# Tuning an antibody Fv against ferrous iron transport protein A

Target, ferrous iron transport protein A from Methanotrichaceae: MKEEYNGIMSRSRRLDELRAGQRGRIKSVSPCGSLGQRLMAMGLVEGEELEMIRLAPSGDPIEVLLRGCRLALRRSEARMVNLEAEGE

Starting antibody Fv: VH: EVQLVESGGGLVQPGGSLRLSCAASGFTVSSYEMHWVRQAPGKGLEWVASISTSFGFISYADSVKGRFTISADTSKNTAYLQMNSLRAEDTAVYYCARAPRLDYGIEVTYVMDYWGQGTLVTVSS VL: DIQMTQSPSSLSASVGDRVTITCRASQSISSYNLAWYQQKPGKAPKLLIYSASTLQSGVPSRFSGSRSGTDFTLTISSLQPEDFATYYCQQLVSSLPYTFGQGTKVELK

A model of the two together, with the target as the first chain:
């Protein structure tokens, strides 16, 4: 019947959930297939810090700052980037 | 040869309007991010606005939000700055410049590598 | 916003002098997001250095850039007559605005 432990759960963050100016550290990239390999080749790897810069009006792309360079991601790609919880 | 040529500057009364043009040659404006930067007489550089037509990114400095509108016409390879409700503090030389366009899967180092020669806007009674 | 503070505001120098201009960011920024421009009277700014230390094509090797913490430095190793100008740093980091330093005027002594 109950699917949650207590109704207050720490939520994972995805890159597509960041607002402009928010920062995050990459925890993982899901899935691990060829798309995941392409994302990691662009530098979206565990431990890297990024900043969300802005979202295009149509909802795509998402612009991020990674290693001092700007990078455009599709929203579907950003959904695959998991971030460490805030404040860690 | 890359060139940017601004035009449309002049003398205007406070509250008036002007439209600046930045005609580009040697590249297509849709392949770059286009910027306006101004310089008041005897002062430093102040960024004003930017546009990327390929993704629809448009940004403004707080000092001009709601009064200025940046746009581009890719068929004329020209960027524009529509300036309304002009104030004395808008008096400046207005430069256009280009920066590398953001693109999927490519890391971009932003830099304004080519600038036009500028057009003077004077807002005075 | 990130404030960029240049020092000195102006300096006088002779041909052949070593000139150093400093730009301090109000908070840490990546070297990738710092550029230097030269502007001569009545002319548009010209890109000299991007990514803090990379010379733009066509820029003489007497120009160099470096970083120490939040301080970025432009150096002209042997000043030439054509180098008398105003120099600006710019940060290109945050969502906006793209802040310039206030400029450093290099004048003939």
């Amino acid at each position: 019947m109950k699917e949650e432990y207590n109704g207050i759960m720490s939520r994972s963050r995805r890159l597509d959930e960041l607002r402009a100016g928010q920062r995050g550290r990459i925890k993982s990239v899901s899935p691990c297939g060829s798309l995941g390999q392409r994302l990691m080749a662009m530098g979206l790897v565990e431990g890297e810090e990024l900043e969300m810069i802005r979202l295009a009006p149509s909802g795509d792309p998402i612009e991020v700052l990674l290693r001092g360079c700007r990078l455009a991601l599709r929203r579907s790609e950003a959904r695959m980037v998991n971030l460490e919880a805030e404040g860690e | 040869e890359v060139q940017l040529v601004e035009s449309g500057g002049g003398l205007v009364q406070p509250g008036g309007s002007l439209r600046l043009s930045c005609a580009a040659s040697g590249f297509t404006v849709s392949s770059y991010e286009m910027h306006w930067v101004r310089q008041a007489p005897g002062k430093g550089l102040e960024w004003v606005a930017s546009i990327s037509t390929s993704f629809g990114f448009i940004s403004y400095a707080d000092s001009v939000k709601g009064r200025f509108t940046i746009s581009a016409d890719t068929s004329k390879n020209t960027a524009y700055l529509q300036m309304n409700s002009l104030r004395a503090e808008d008096t400046a030389v207005y430069y256009c410049a280009r920066a590398p366009r953001l693109d999927y899967g490519i890391e971009v180092t932003y830099v304004m590598d080519y600038w036009g020669q500028g057009t003077l806007v004077t807002v005075s009674s | 916003d990130i404030q960029m503070t240049q020092s000195p505001s102006s300096l006088s120098a002779s041909v052949g002098d070593r000139v150093t201009i400093t730009c301090r960011a109000s908070q840490s920024i990546s070297s990738y997001n710092l550029a230097w421009y030269q502007q001569k009277p009545g002319k548009a700014p010209k890109l000299l250095i991007y990514s803090a230390s990379t010379l733009q094509s066509g820029v003489p090797s007497r120009f160099s850039g470096s970083r120490s913490g939040t301080d970025f430095t432009l150096t002209i190793s042997s000043l030439q007559p054509e180098d008398f100008a105003t120099y600006y740093c710019q940060q290109l980091v945050s969502s906006l605005p793209y802040t310039f330093g206030q400029g450093t005027k290099v004048e003939l002594k």

Antibody residues are marked HC (heavy chain) or LC (light chain), and unmarked residues belong to the target. Numbering is sequential along each chain. Every structure and binding outcome here was computed, not measured.

The starting antibody sat across target strands bearing R54, E63 and C69 through L73, along with neighbouring loops. HC E33 formed a salt bridge with R54, while CDR-H2 laid two phenylalanines against P61. CDR-H3 paired its backbone with those of R70 and A72, and the light chain reached I53 and the stretch from R67 to R70. This design served as the first lead.

## Trial 1: HC Y104H

HC Y104, in CDR-H3, hydrogen-bonded to D60 and rested against P61, A72, L73 and R74. With histidine in its place, binding was predicted to be poorer.

The variant could not be placed reliably on the target. The smaller ring may have covered less surface and fallen short of D60. The tyrosine stayed.

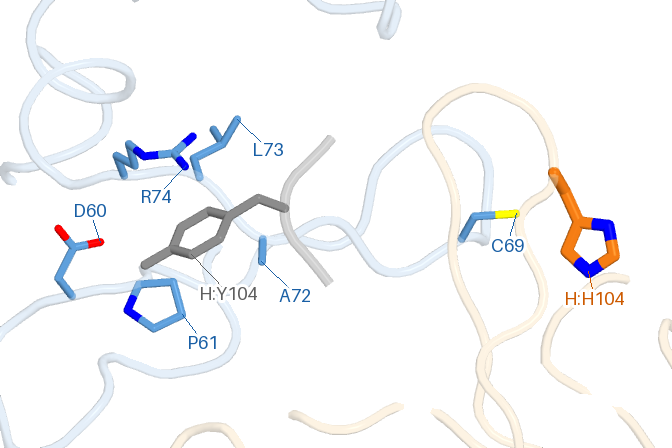
HC Y104H overlaid on the earlier pose near D60, P61, A72, L73 and R74, with the old side chain gray, the new one orange and target residues blue. Dashes in these pictures mark polar contacts in a single prediction; the discussion ignores those that don't recur across predictions.

## Trial 2: HC D103A

The adjacent HC D103 only grazed A72. If tested, the alanine variant was expected to come out about level with the current lead.

Alanine made the same glancing contact, suggesting that the carboxylate contributed little. The change was not kept.

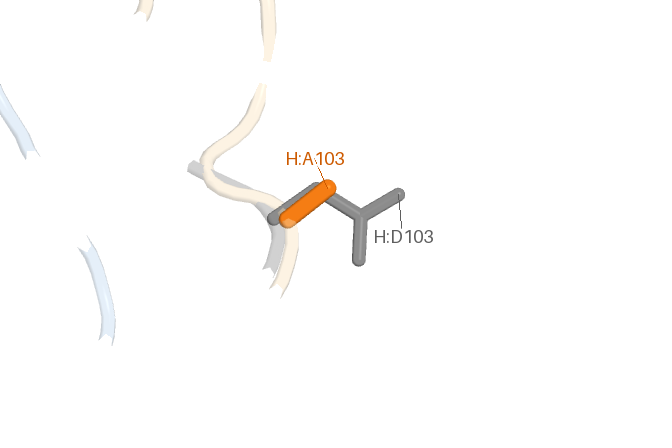
HC D103A, with no target residue near enough to draw.

## Trial 3: HC P100L

HC P100, near the start of CDR-H3, had no consistent contact with the target. The bottom line on leucine here was a large improvement in predicted binding.

Leucine made no lasting contact either, but the pose shifted. HC I106 gained packing against M42 and a backbone hydrogen bond with A72, and HC E107 met L71. HC S59 lost its hydrogen bond to R54, and HC L102 left E63 and R70. Proline restricts the backbone, so replacing it plausibly let the loop settle differently along the target strand. This variant became the current lead.

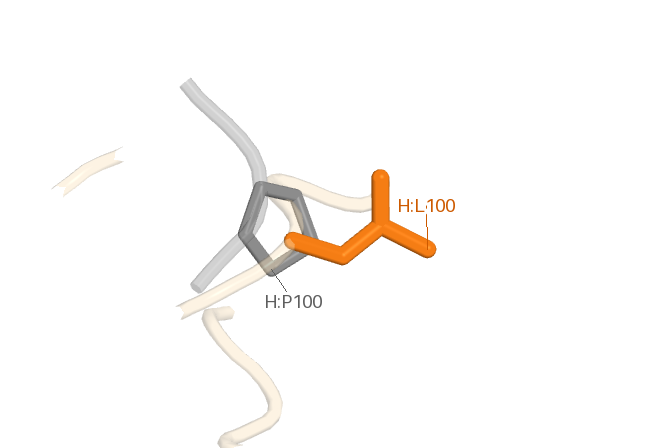
HC P100L, with the old binder overlaid on the new pose and no target residue close enough to show.

## Trial 4: HC V108W

HC V108, in CDR-H3, formed a backbone-to-backbone hydrogen bond with R70 and lay against R70 and A72. With tryptophan there, binding was predicted to be far poorer.

No dependable pose emerged. Valine is compact and favors an extended backbone, whereas the bulky indole probably crowded the pairing. The change was dropped.

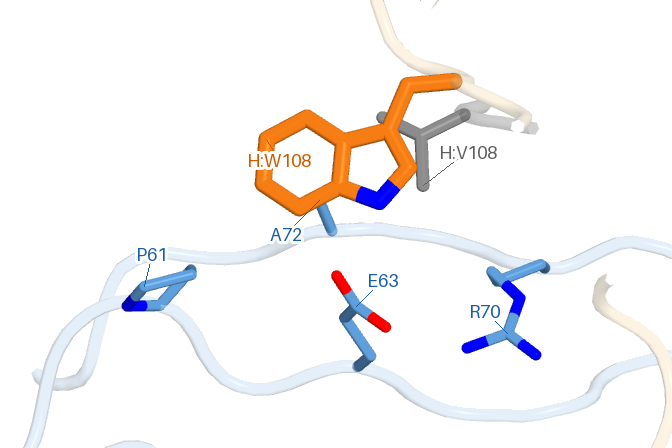
HC V108W overlaid on the earlier pose, with P61, E63, R70 and A72.

## Trial 5: HC F57Y

HC F57, in CDR-H2, nestled among R54, L55, A56, P61 and E63. In a test, the tyrosine variant was expected to finish far behind the current lead.

Its placement was too uncertain to give contacts. Tyrosine adds only a hydroxyl, which may have lacked room or been buried without a partner. Phenylalanine remained.

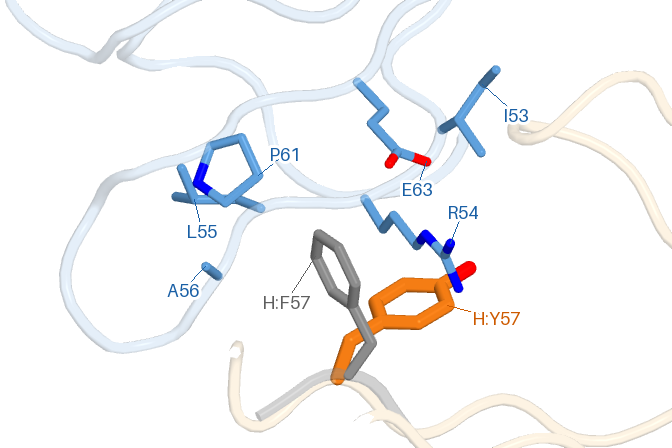
HC F57Y overlaid on the earlier pose, with R54, L55, A56, P61 and E63.

## Trial 6: HC I106Y

HC I106, in CDR-H3, touched M42 and L71 while its backbone bonded to that of A72. The computed verdict on tyrosine was improved binding.

The backbone bond survived, the ring lay against L39, M42, L73 and E77, and a hydrogen bond formed to E77. Neither this position nor HC E107 still packed against L71. Tyrosine seemed to suit a hydrophobic patch with an acidic edge, offering a ring to one and a hydroxyl to the other. The change joined HC P100L in the current lead.

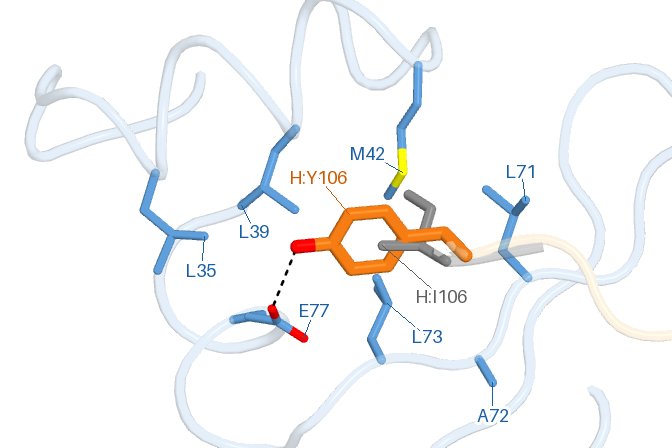
HC I106Y among L39, M42, L71, A72, L73 and E77.

## Trial 7: LC S30L

LC S30, in CDR-L1, shared a backbone hydrogen bond with G68 and touched C69. With leucine substituted, modelled binding was much poorer.

The prediction gave no trustworthy arrangement. Backbone pairing requires a close approach, which the larger side chain may have blocked. Serine was retained.

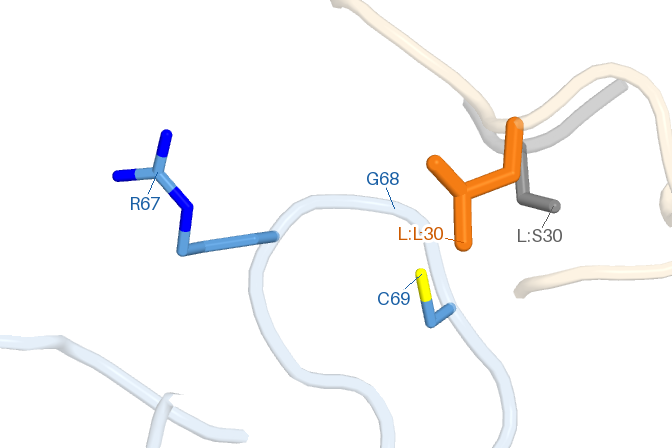
LC S30L overlaid on the earlier pose, beside R67, G68 and C69.

## Trial 8: LC S94I

LC S94, in CDR-L3, merely brushed R70. If tested, isoleucine was expected to run roughly even with the current lead.

It reached L65, and HC E107 regained contact with L71. The extra packing apparently brought no net benefit, and the change was set aside.

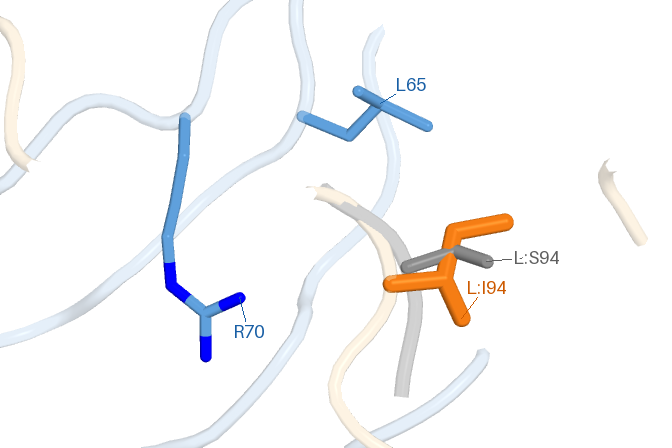
LC S94I with L65 and R70.

## Trial 9: HC S50D

HC S50, in CDR-H2, made only marginal contact with R54. For aspartate, the upshot was better predicted binding.

HC D50 formed a salt bridge with R54, the likely source of the gain. HC R101 also came close to R54, and the added negative charge may have eased their repulsion. Elsewhere, LC L96 met I53, while LC V93 traded its L65 contact and backbone hydrogen bond to R70 for packing against R70. The current lead now carried HC P100L, HC I106Y and HC S50D.

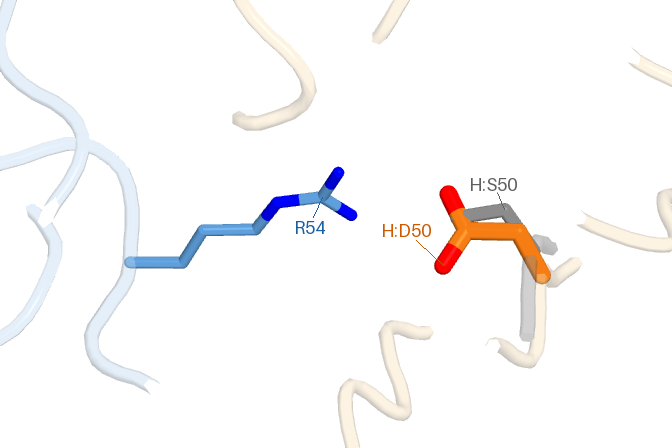
HC S50D beside R54.

## Trial 10: LC L92K

LC L92, in CDR-L3, hydrogen-bonded to R70 through its backbone. With lysine there, binding was predicted to weaken.

That bond persisted, and LC S95 gained a hydrogen bond to E51. However, LC Y98 lost its hydrogen bond to R70, LC L96 left I53, and HC R101 moved away from R54. The cost was probably indirect, arising from a rearranged CDR-L3. Leucine stayed.

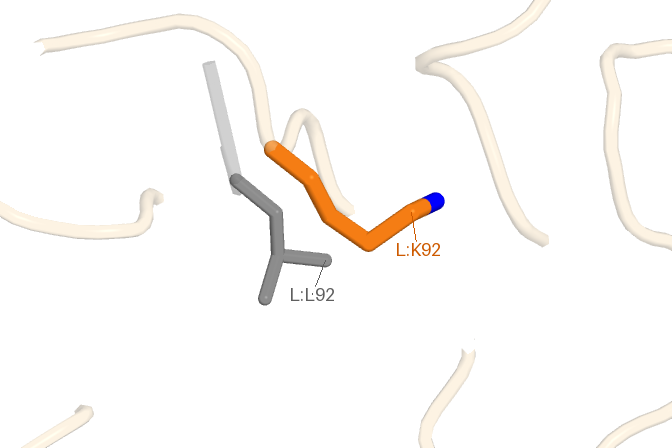
LC L92K, with no target residue within drawing range.

## Trial 11: HC V108W

In the current lead, HC V108 still paired with the backbone of R70 and pressed against R70 and A72. Tried in this background, tryptophan was expected to trail the current lead by a wide margin.

As in trial 4, no reliable pose was found, and the change was discarded. The repeat suggested a local shortage of space that the intervening changes had not relieved.

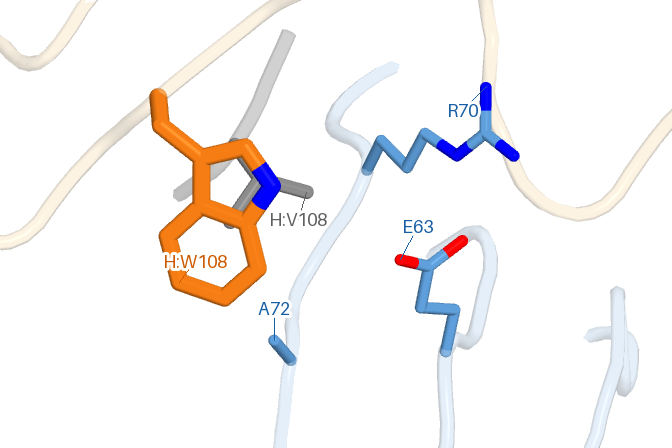
HC V108W overlaid on the earlier pose, with E63, R70 and A72.

## Trial 12: LC V93P

LC V93, in CDR-L3, rested against C69 and R70. The bottom line on proline was poorer predicted binding.

LC P93 made a backbone hydrogen bond to R70, but LC L92 lost its own, and LC Y98 lost both its hydrogen bond and its packing with R70. Proline's rigidity may have reshaped the loop around that arginine. The change was not adopted.

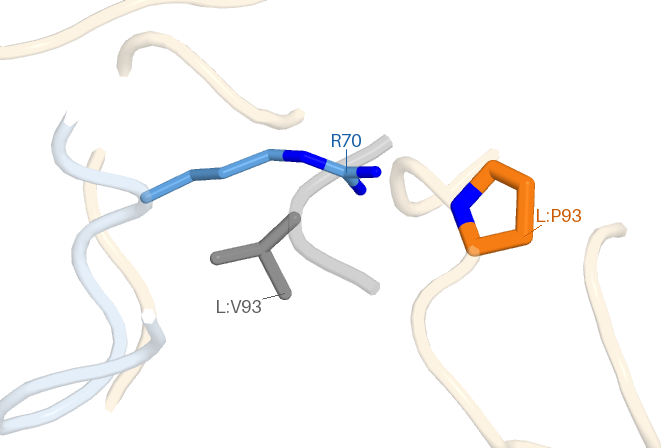
LC V93P near R70, with the old binder overlaid on the new pose.

## Trial 13: LC V93W

The same LC V93, against C69 and R70, was changed to tryptophan. With this change, binding was expected to be weaker than in the current lead.

The indole lay against L65 and G68 instead. LC L96 lost I53, and LC Y98 again gave up its hydrogen bond and packing with R70. Two very different replacements thus shared a cost, suggesting that valine helped position its neighbours. It was retained.

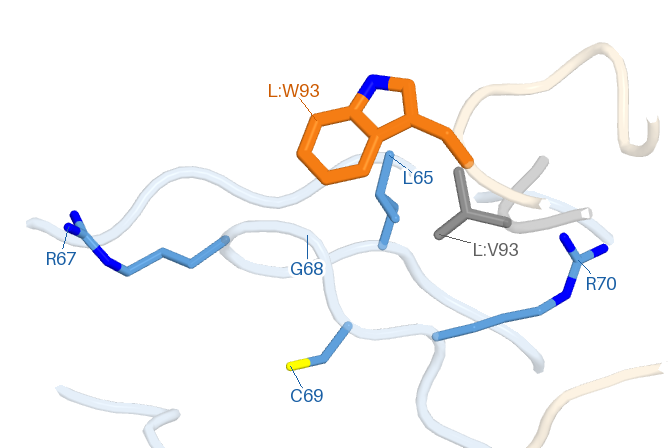
LC V93W with L65, R67, G68, C69 and R70.

## Trial 14: HC G56V

HC G56, in CDR-H2, scarcely reached P57. Put to a test, valine was expected to come out behind the current lead.

Valine packed against P57, but its neighbours rearranged. HC F55 gained R54, L55 and A56, HC F57 lost L55 and A56, and the salt bridge from HC D50 to R54 broke. Glycine probably permitted a loop shape that valine could not easily adopt. The change was dropped.

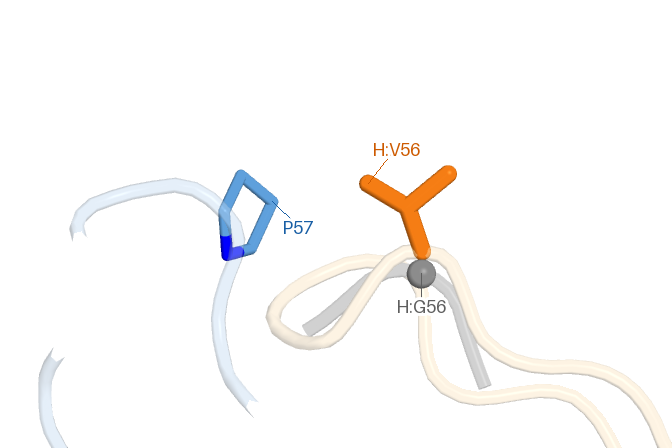
HC G56V near P57, with the old binder overlaid on the new pose.

## Trial 15: HC E107I

HC E107, in CDR-H3, lay against C69 and L71. The verdict on isoleucine was that predicted binding hardly changed.

Isoleucine touched M42 instead, apparently an even trade in which the charge mattered little. The current lead stood.

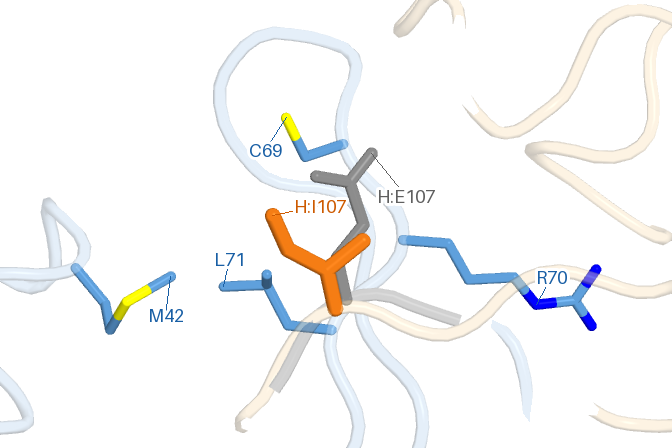
HC E107I with M42, C69, R70 and L71.

## The final design

The best design combined HC S50D, HC P100L and HC I106Y. It was predicted to bind far better than the starting antibody, and its interface was modelled with confidence.

Final sequence: VH: EVQLVESGGGLVQPGGSLRLSCAASGFTVSSYEMHWVRQAPGKGLEWVADISTSFGFISYADSVKGRFTISADTSKNTAYLQMNSLRAEDTAVYYCARALRLDYGYEVTYVMDYWGQGTLVTVSS VL: DIQMTQSPSSLSASVGDRVTITCRASQSISSYNLAWYQQKPGKAPKLLIYSASTLQSGVPSRFSGSRSGTDFTLTISSLQPEDFATYYCQQLVSSLPYTFGQGTKVELK

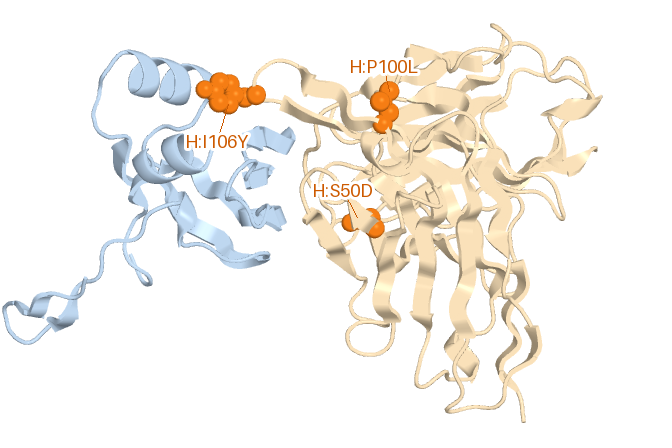
The whole final complex, with the target pale blue, the binder pale orange and the side chains changed by HC S50D, HC P100L and HC I106Y as orange spheres.

## What this target wants from a binder

The predictions favored a CDR-H3 paired with the target backbone at R70 and A72. Compact valine suited HC 108, while tyrosine at HC 106 covered L39, M42 and L73 and bonded to E77. The largest predicted gain came from leucine in place of proline at HC 100, a position with no consistent target contact.

They also favored acidic partners for R54, at HC 33 and HC 50, with phenylalanine at HC 57 alongside. In the final model, HC R101 formed a salt bridge with E63 and HC Y110 hydrogen-bonded to R54 and E63, although neither position was varied. On the light chain, small LC S30 paired with G68, and LC L92, LC V93 and LC Y98 held R70. Each change seen to break the bond from LC Y98 to R70 lowered predicted binding.

Changes at HC 103, HC 107 and LC 94 made little difference. The predictions argued against bulk at HC 108 or LC 30, a hydroxyl on HC F57, valine at HC 56, lysine at LC 92, and proline or tryptophan at LC 93. Histidine at HC 104 was also disfavored, though it was tried only before the pose shifted. Overall, they favored new contacts that left the backbone pairing and the key partners of R54 and R70 in place.